# A nanobody on the helices of sulfhydryl oxidase 347L

The surface covered by this nanobody (VHH) was mostly helical, mixing charged side chains with aromatic and aliphatic patches. It belonged to the putative FAD-linked sulfhydryl oxidase 347L of the Iridoviridae. All structures here were computed, and each effect came from comparing predicted interfaces, with nothing measured.

Target sequence: MTDIDPHIWGPSFWSTYHLYASSYPIHPTPIIMDAARSFVKTIPFTLPCSSCTDHAFAYIKNIQKQDPDLISIVSSKMLFEKFFIDFHNSVNYRLGKPLLPESVARKKWRF

Starting nanobody: QVKLEESGGGLVQAGGSLRLSCAASGSLSSGYWTGWFRQAPGKEREFVADINRDGDFTYYADSVKGRFTIYRDNYKNTVYLQMNSLKPEDTAVYYCNAFNVDTYEAYWGQGTQVTVSS

Numbering runs sequentially along each chain, without an antibody scheme. Each step mutated the template, the best design up to then, and was compared with it.

## CDR3 and CDR2 against the helices

The first step, F99M/D102E, was expected to reduce affinity sharply. In CDR3, Phe99 had rested on the target's Tyr93 and Leu99, while Asp102 lay near the like-charged target Asp86. The variant had no reliable pose, perhaps because it lost a rigid ring without relieving the repulsion. It was set aside.

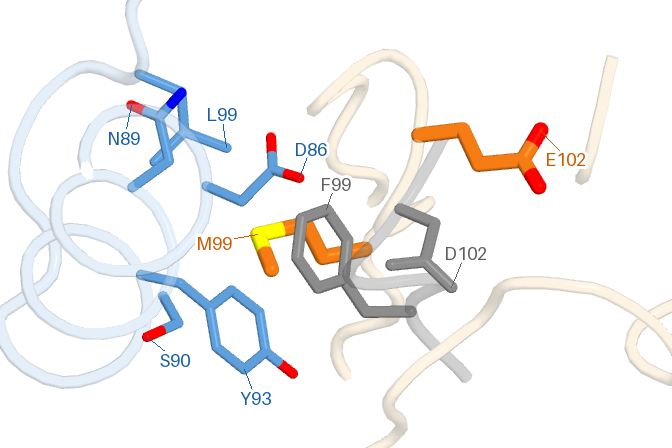
F99M/D102E near target Asp86, Tyr93 and Leu99, with old side chains gray, new ones orange and target residues blue. Here and below, any dashes link polar atoms that lie close in one sampled model; only those that persist from model to model count as bonds in the text.

Y59F/F99Y was expected to give a stronger binder, and became the template. In CDR2, Phe59 gave up tyrosine's hydrogen bond to the backbone of target Ser51 but still lay against target Ser51, Asp54, His55 and Arg94. Binder Tyr99 kept its predecessor's partners, and binder Asp54 gained packing against target Lys65. Both rings survived, though the contacts did not reveal which mutation helped.

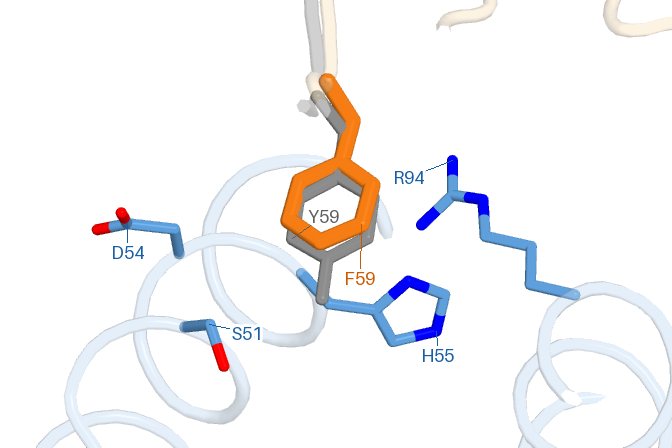
Y59F beside target Ser51, Asp54, His55 and Arg94.

With D50Y/R53L, a much weaker binder was expected, so the template stayed. In CDR2, Asp50 had formed a salt bridge with target Arg94, whereas Arg53 only grazed target Gln66. No dependable pose emerged. Replacing the paired carboxylate with a bulky ring seemed the likelier cause.

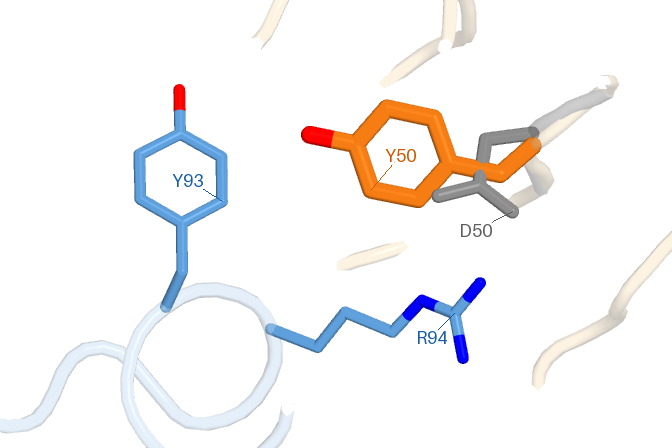
D50Y laid onto the earlier pose, near target Tyr93 and Arg94.

## The aromatic side chains of CDR3

Y99T/D102S was expected to lower affinity greatly and was dropped. Binder Tyr99 had covered target Tyr93 and Leu99, and the backbone of binder Asp102 had hydrogen-bonded to target Lys82. The variant could not be placed with confidence. Serine removed an unfavorable charge, but threonine was probably too short to replace the ring.

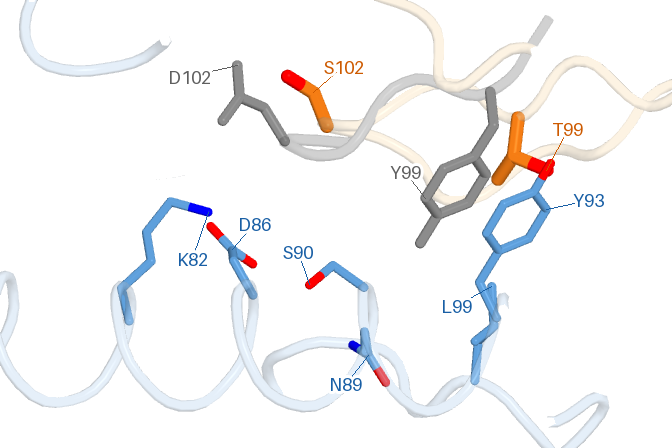
Y99T/D102S near target Lys82, Asp86, Tyr93 and Leu99.

A far weaker binder was also expected from Y99D/Y104K, which was discarded. Binder Tyr104 had packed against and hydrogen-bonded to target Asp86 and Asn89. Turning both CDR3 rings into charged groups left the pose uncertain, plausibly because charges are costly to bury against target Tyr93 and Leu99.

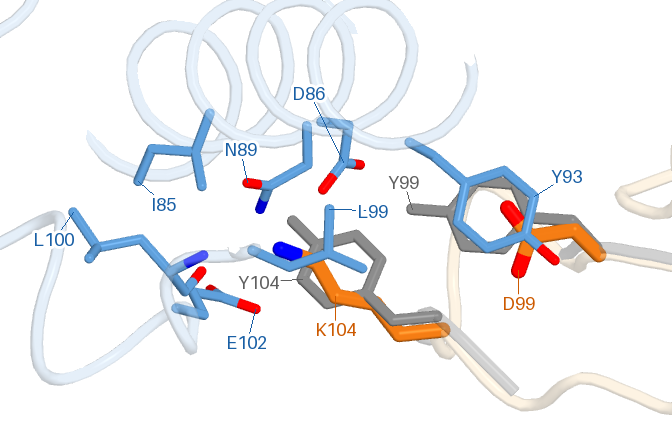
Y99D/Y104K laid onto the earlier pose, near target Asp86, Asn89, Tyr93 and Leu99.

## The acidic turn of CDR2 and its neighbors

D56A/F59Y was expected to cause a large drop in affinity and was not kept. Binder Tyr59 regained its hydrogen bond to target Ser51. However, Ala56 hardly reached target Lys65, with which Asp56 had formed a salt bridge, and binder Asp54 stopped packing against that lysine. The missing charge probably mattered most.

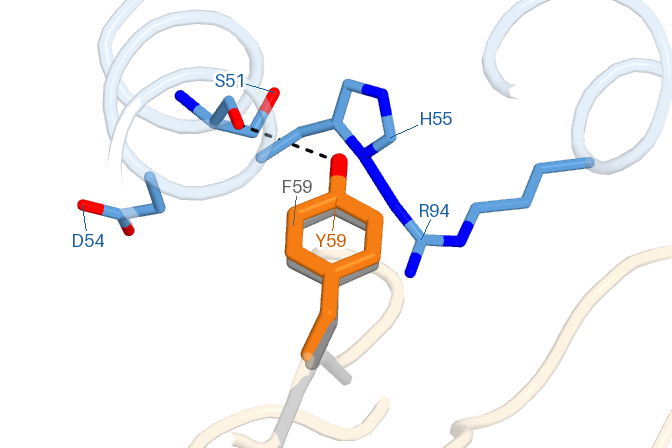
F59Y beside target Ser51, Asp54, His55 and Arg94.

The D56E/A106L variant was expected to be a weaker binder, leaving the template unchanged. Glu56 preserved the salt bridge, and Leu106 in CDR3 packed on target Tyr93, which alanine had only brushed. Elsewhere, framework Phe37 lost target Arg94, binder Asp54 lost its packing on target Lys65, and binder Tyr104 lost its hydrogen bond to target Asn89. The longer side chains may have nudged the interface out of register.

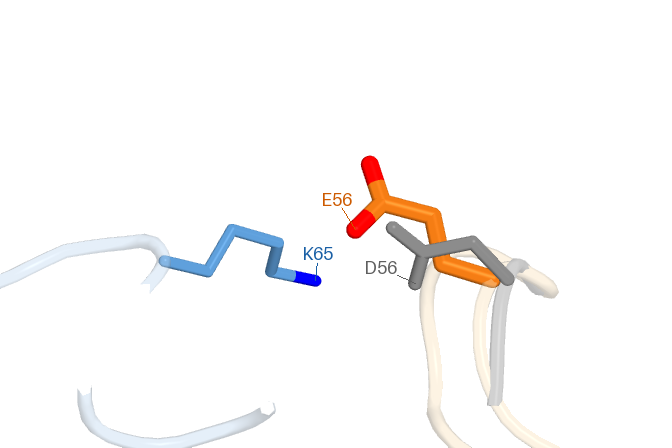
D56E beside target Lys65.

For D54T/N97G, affinity was expected to fall steeply, and the pair was rejected. Binder Asp54 had also formed a salt bridge with target Lys65, while Asn97 in CDR3 had hydrogen-bonded to target Tyr93. No credible pose remained, and either loss could have been responsible.

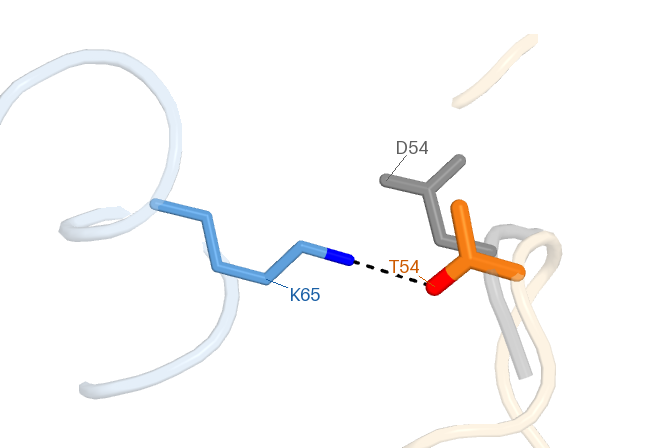
D54T beside target Lys65.

F57M/F59R was expected to make a much weaker binder and went no further. In CDR2, Phe57 had lain across target Ala58, Lys61, Asn62 and Lys65, and Phe59 against target His55 and Arg94. The pose became unreliable, possibly because the new arginine brought positive charge up to target Arg94.

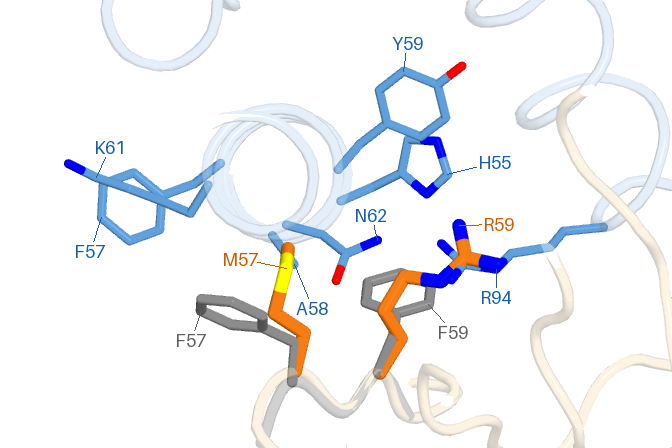
F57M/F59R laid onto the earlier pose, near target His55, Ala58, Lys61, Asn62 and Arg94.

## The loops facing target Ala58 and Asp86

F59Y/D102R was expected to enhance affinity and became the new template. Binder Tyr59 packed on target Asp54, His55 and Arg94. Binder Arg102 kept the backbone hydrogen bond to target Lys82 while ending the like-charge encounter with target Asp86. No new salt bridge appeared, so relief of repulsion was a reasonable explanation, although this step did not isolate it.

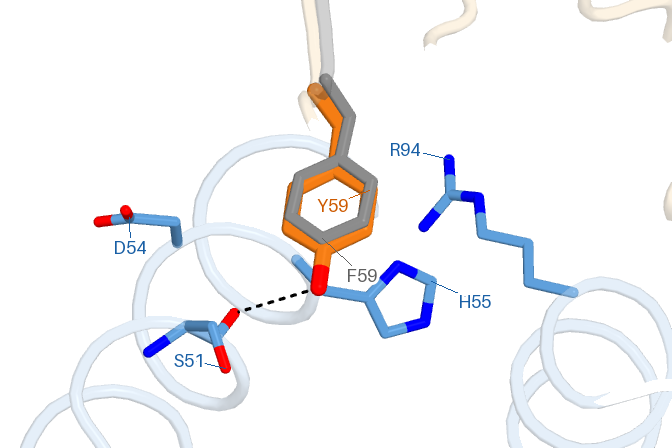
F59Y with target Ser51, Asp54, His55 and Arg94.

T58I/Y99D was expected to reduce affinity severely and was abandoned. Thr58 in CDR2 had made only glancing contact with target Ala58, so the lack of a trustworthy pose more likely reflected aspartate again replacing the ring on target Tyr93 and Leu99.

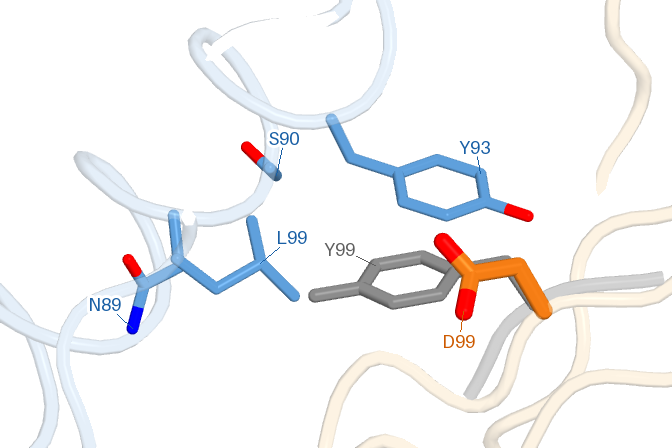
Y99D laid onto the earlier pose, near target Asn89, Ser90, Tyr93 and Leu99.

From F57Y/Y104M a far weaker binder was expected, and the template stood. Binder Tyr57 kept phenylalanine's partners, but Met104 left target Asp86 and Asn89 for target Leu99. CDR3 rearranged: Val101 moved from target Tyr59 to the vacated patch, and binder Tyr99 lost target Leu99 while gaining a hydrogen bond to target Arg94. These contacts apparently could not replace the hydrogen bonds of Tyr104.

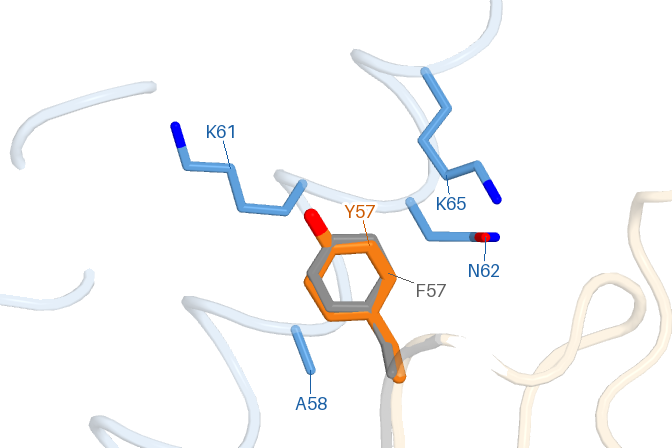
F57Y beside target Ala58, Lys61, Asn62 and Lys65.

R53F/F57I was expected to yield a stronger binder and was carried forward. Binder position 53 had no lasting target contact before or after, and Ile57 covered the same helical patch as Phe57, so a ring was unnecessary there. Binder Ala106 now packed on target Tyr93, but the contacts otherwise left the gain unexplained.

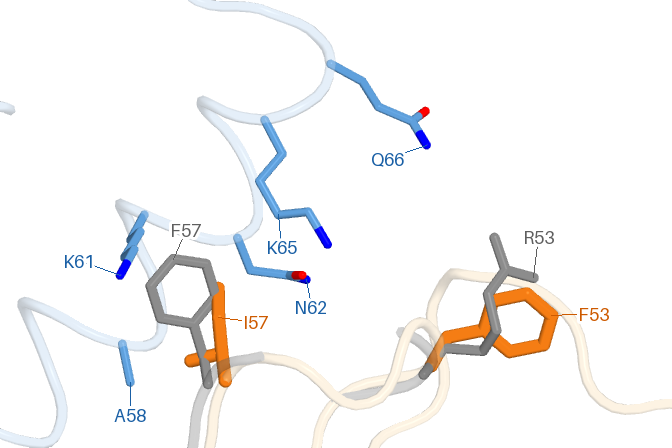
R53F/F57I near target Ala58, Lys61, Asn62, Lys65 and Gln66.

## Around target Lys65, Asn89 and Tyr93

A large loss of affinity was expected for D56N/Y99L, which was not adopted. Neutral Asn56 lost the salt bridge to target Lys65, and the nanobody took a different pose, with its Leu99 on target Pro25. Similar shape at one position and hydrophobicity at the other apparently could not hold the original site.

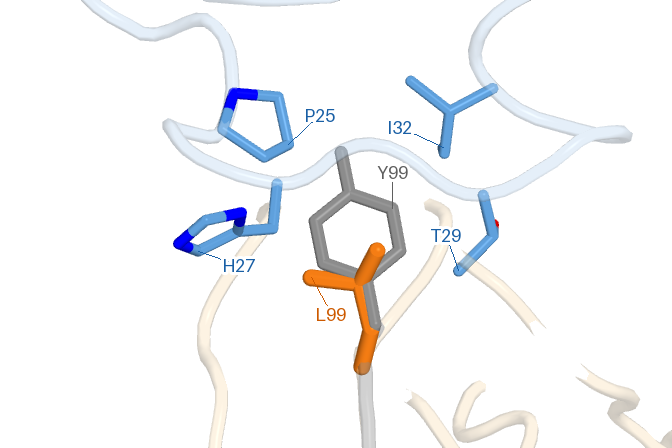
Y99L with the old binder laid onto the new pose, near target Pro25, His27, Thr29 and Ile32.

R102K/Y104V was expected to be a weaker binder and was passed over. Binder Lys102 retained the backbone bond to target Lys82. Val104, like methionine before it, touched target Leu99 in place of Asp86 and Asn89. Binder Val101 filled in, and Ala106 lost target Tyr93. The missing tyrosine hydrogen bonds were again the probable cost.

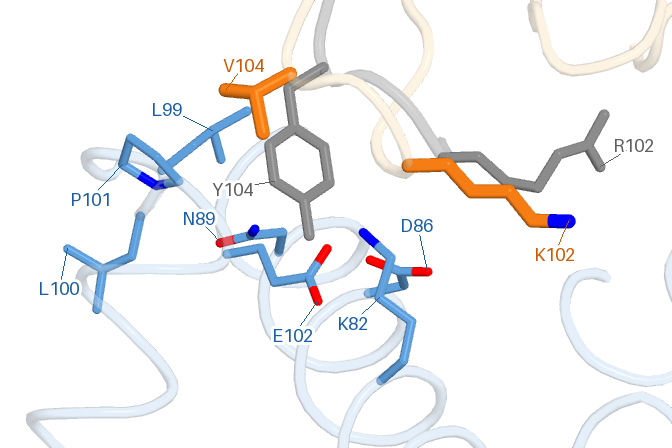
R102K/Y104V near target Lys82, Asp86, Asn89 and Leu99.

I57N/Y59G was expected to reduce affinity, so the template was retained. Binder Asn57 no longer reached target Lys65. Gly59 scarcely touched target Arg94, giving up the tyrosine's packing and its hydrogen bond to target Ser51. The pose survived, but CDR2 presumably buried less surface.

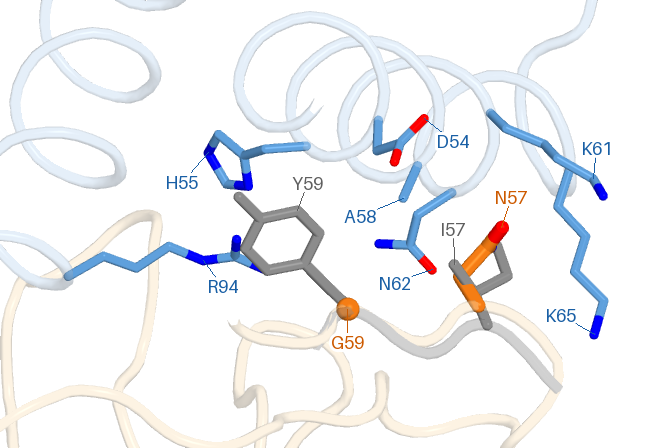
I57N/Y59G near target Asp54, His55, Ala58, Asn62, Lys65 and Arg94.

With D54E/D56S, the nanobody was expected to bind much more weakly, and the pair was rejected. Both binder aspartates had formed salt bridges with target Lys65. Glu54 only skimmed it and Ser56 made no stable contact, suggesting that the position of the charge mattered as well as its presence.

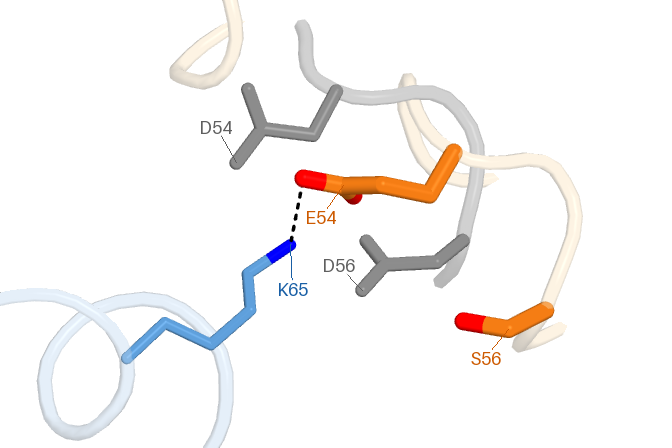
D54E/D56S beside target Lys65.

## What this surface asks of a binder

The best design carried R53F/F57I/F99Y/D102R, with position 59 back at tyrosine. It had a confidently modelled interface and was expected to be a far stronger binder than the starting nanobody.

Final nanobody: QVKLEESGGGLVQAGGSLRLSCAASGSLSSGYWTGWFRQAPGKEREFVADINFDGDITYYADSVKGRFTIYRDNYKNTVYLQMNSLKPEDTAVYYCNAYNVRTYEAYWGQGTQVTVSS

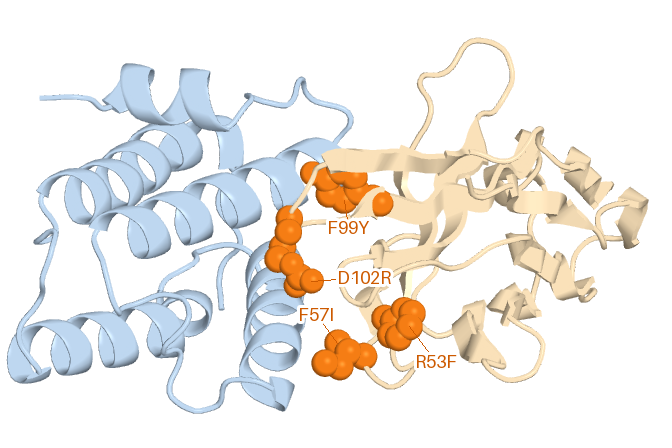
The whole final complex, with the target pale blue, the binder pale orange and side chains that differ from the start as orange spheres.

Because mutations came in pairs, preferences at single positions remained inferences. In CDR2, the predictions favored binder Asp50 against target Arg94, and binder Asp54 and Asp56 around target Lys65. They also favored a hydrophobic side chain at binder position 57, where isoleucine served, and a ring at 59, either tyrosine or phenylalanine. Binder Trp33 and Asn52 on target Asn62, and framework Phe37 and Phe47 on target Arg94, contributed contacts but were never varied.

In CDR3, the predictions favored a ring at binder position 99, next to Asn97, to cover target Tyr93 and Leu99. They favored binder Tyr104 for its hydrogen bonds to target Asp86 and Asn89, and arginine over an acid at binder position 102. The changes to avoid were neutralizing or lengthening the CDR2 aspartates, putting charge or glycine at binder position 59, and replacing either CDR3 tyrosine with a nonaromatic side chain.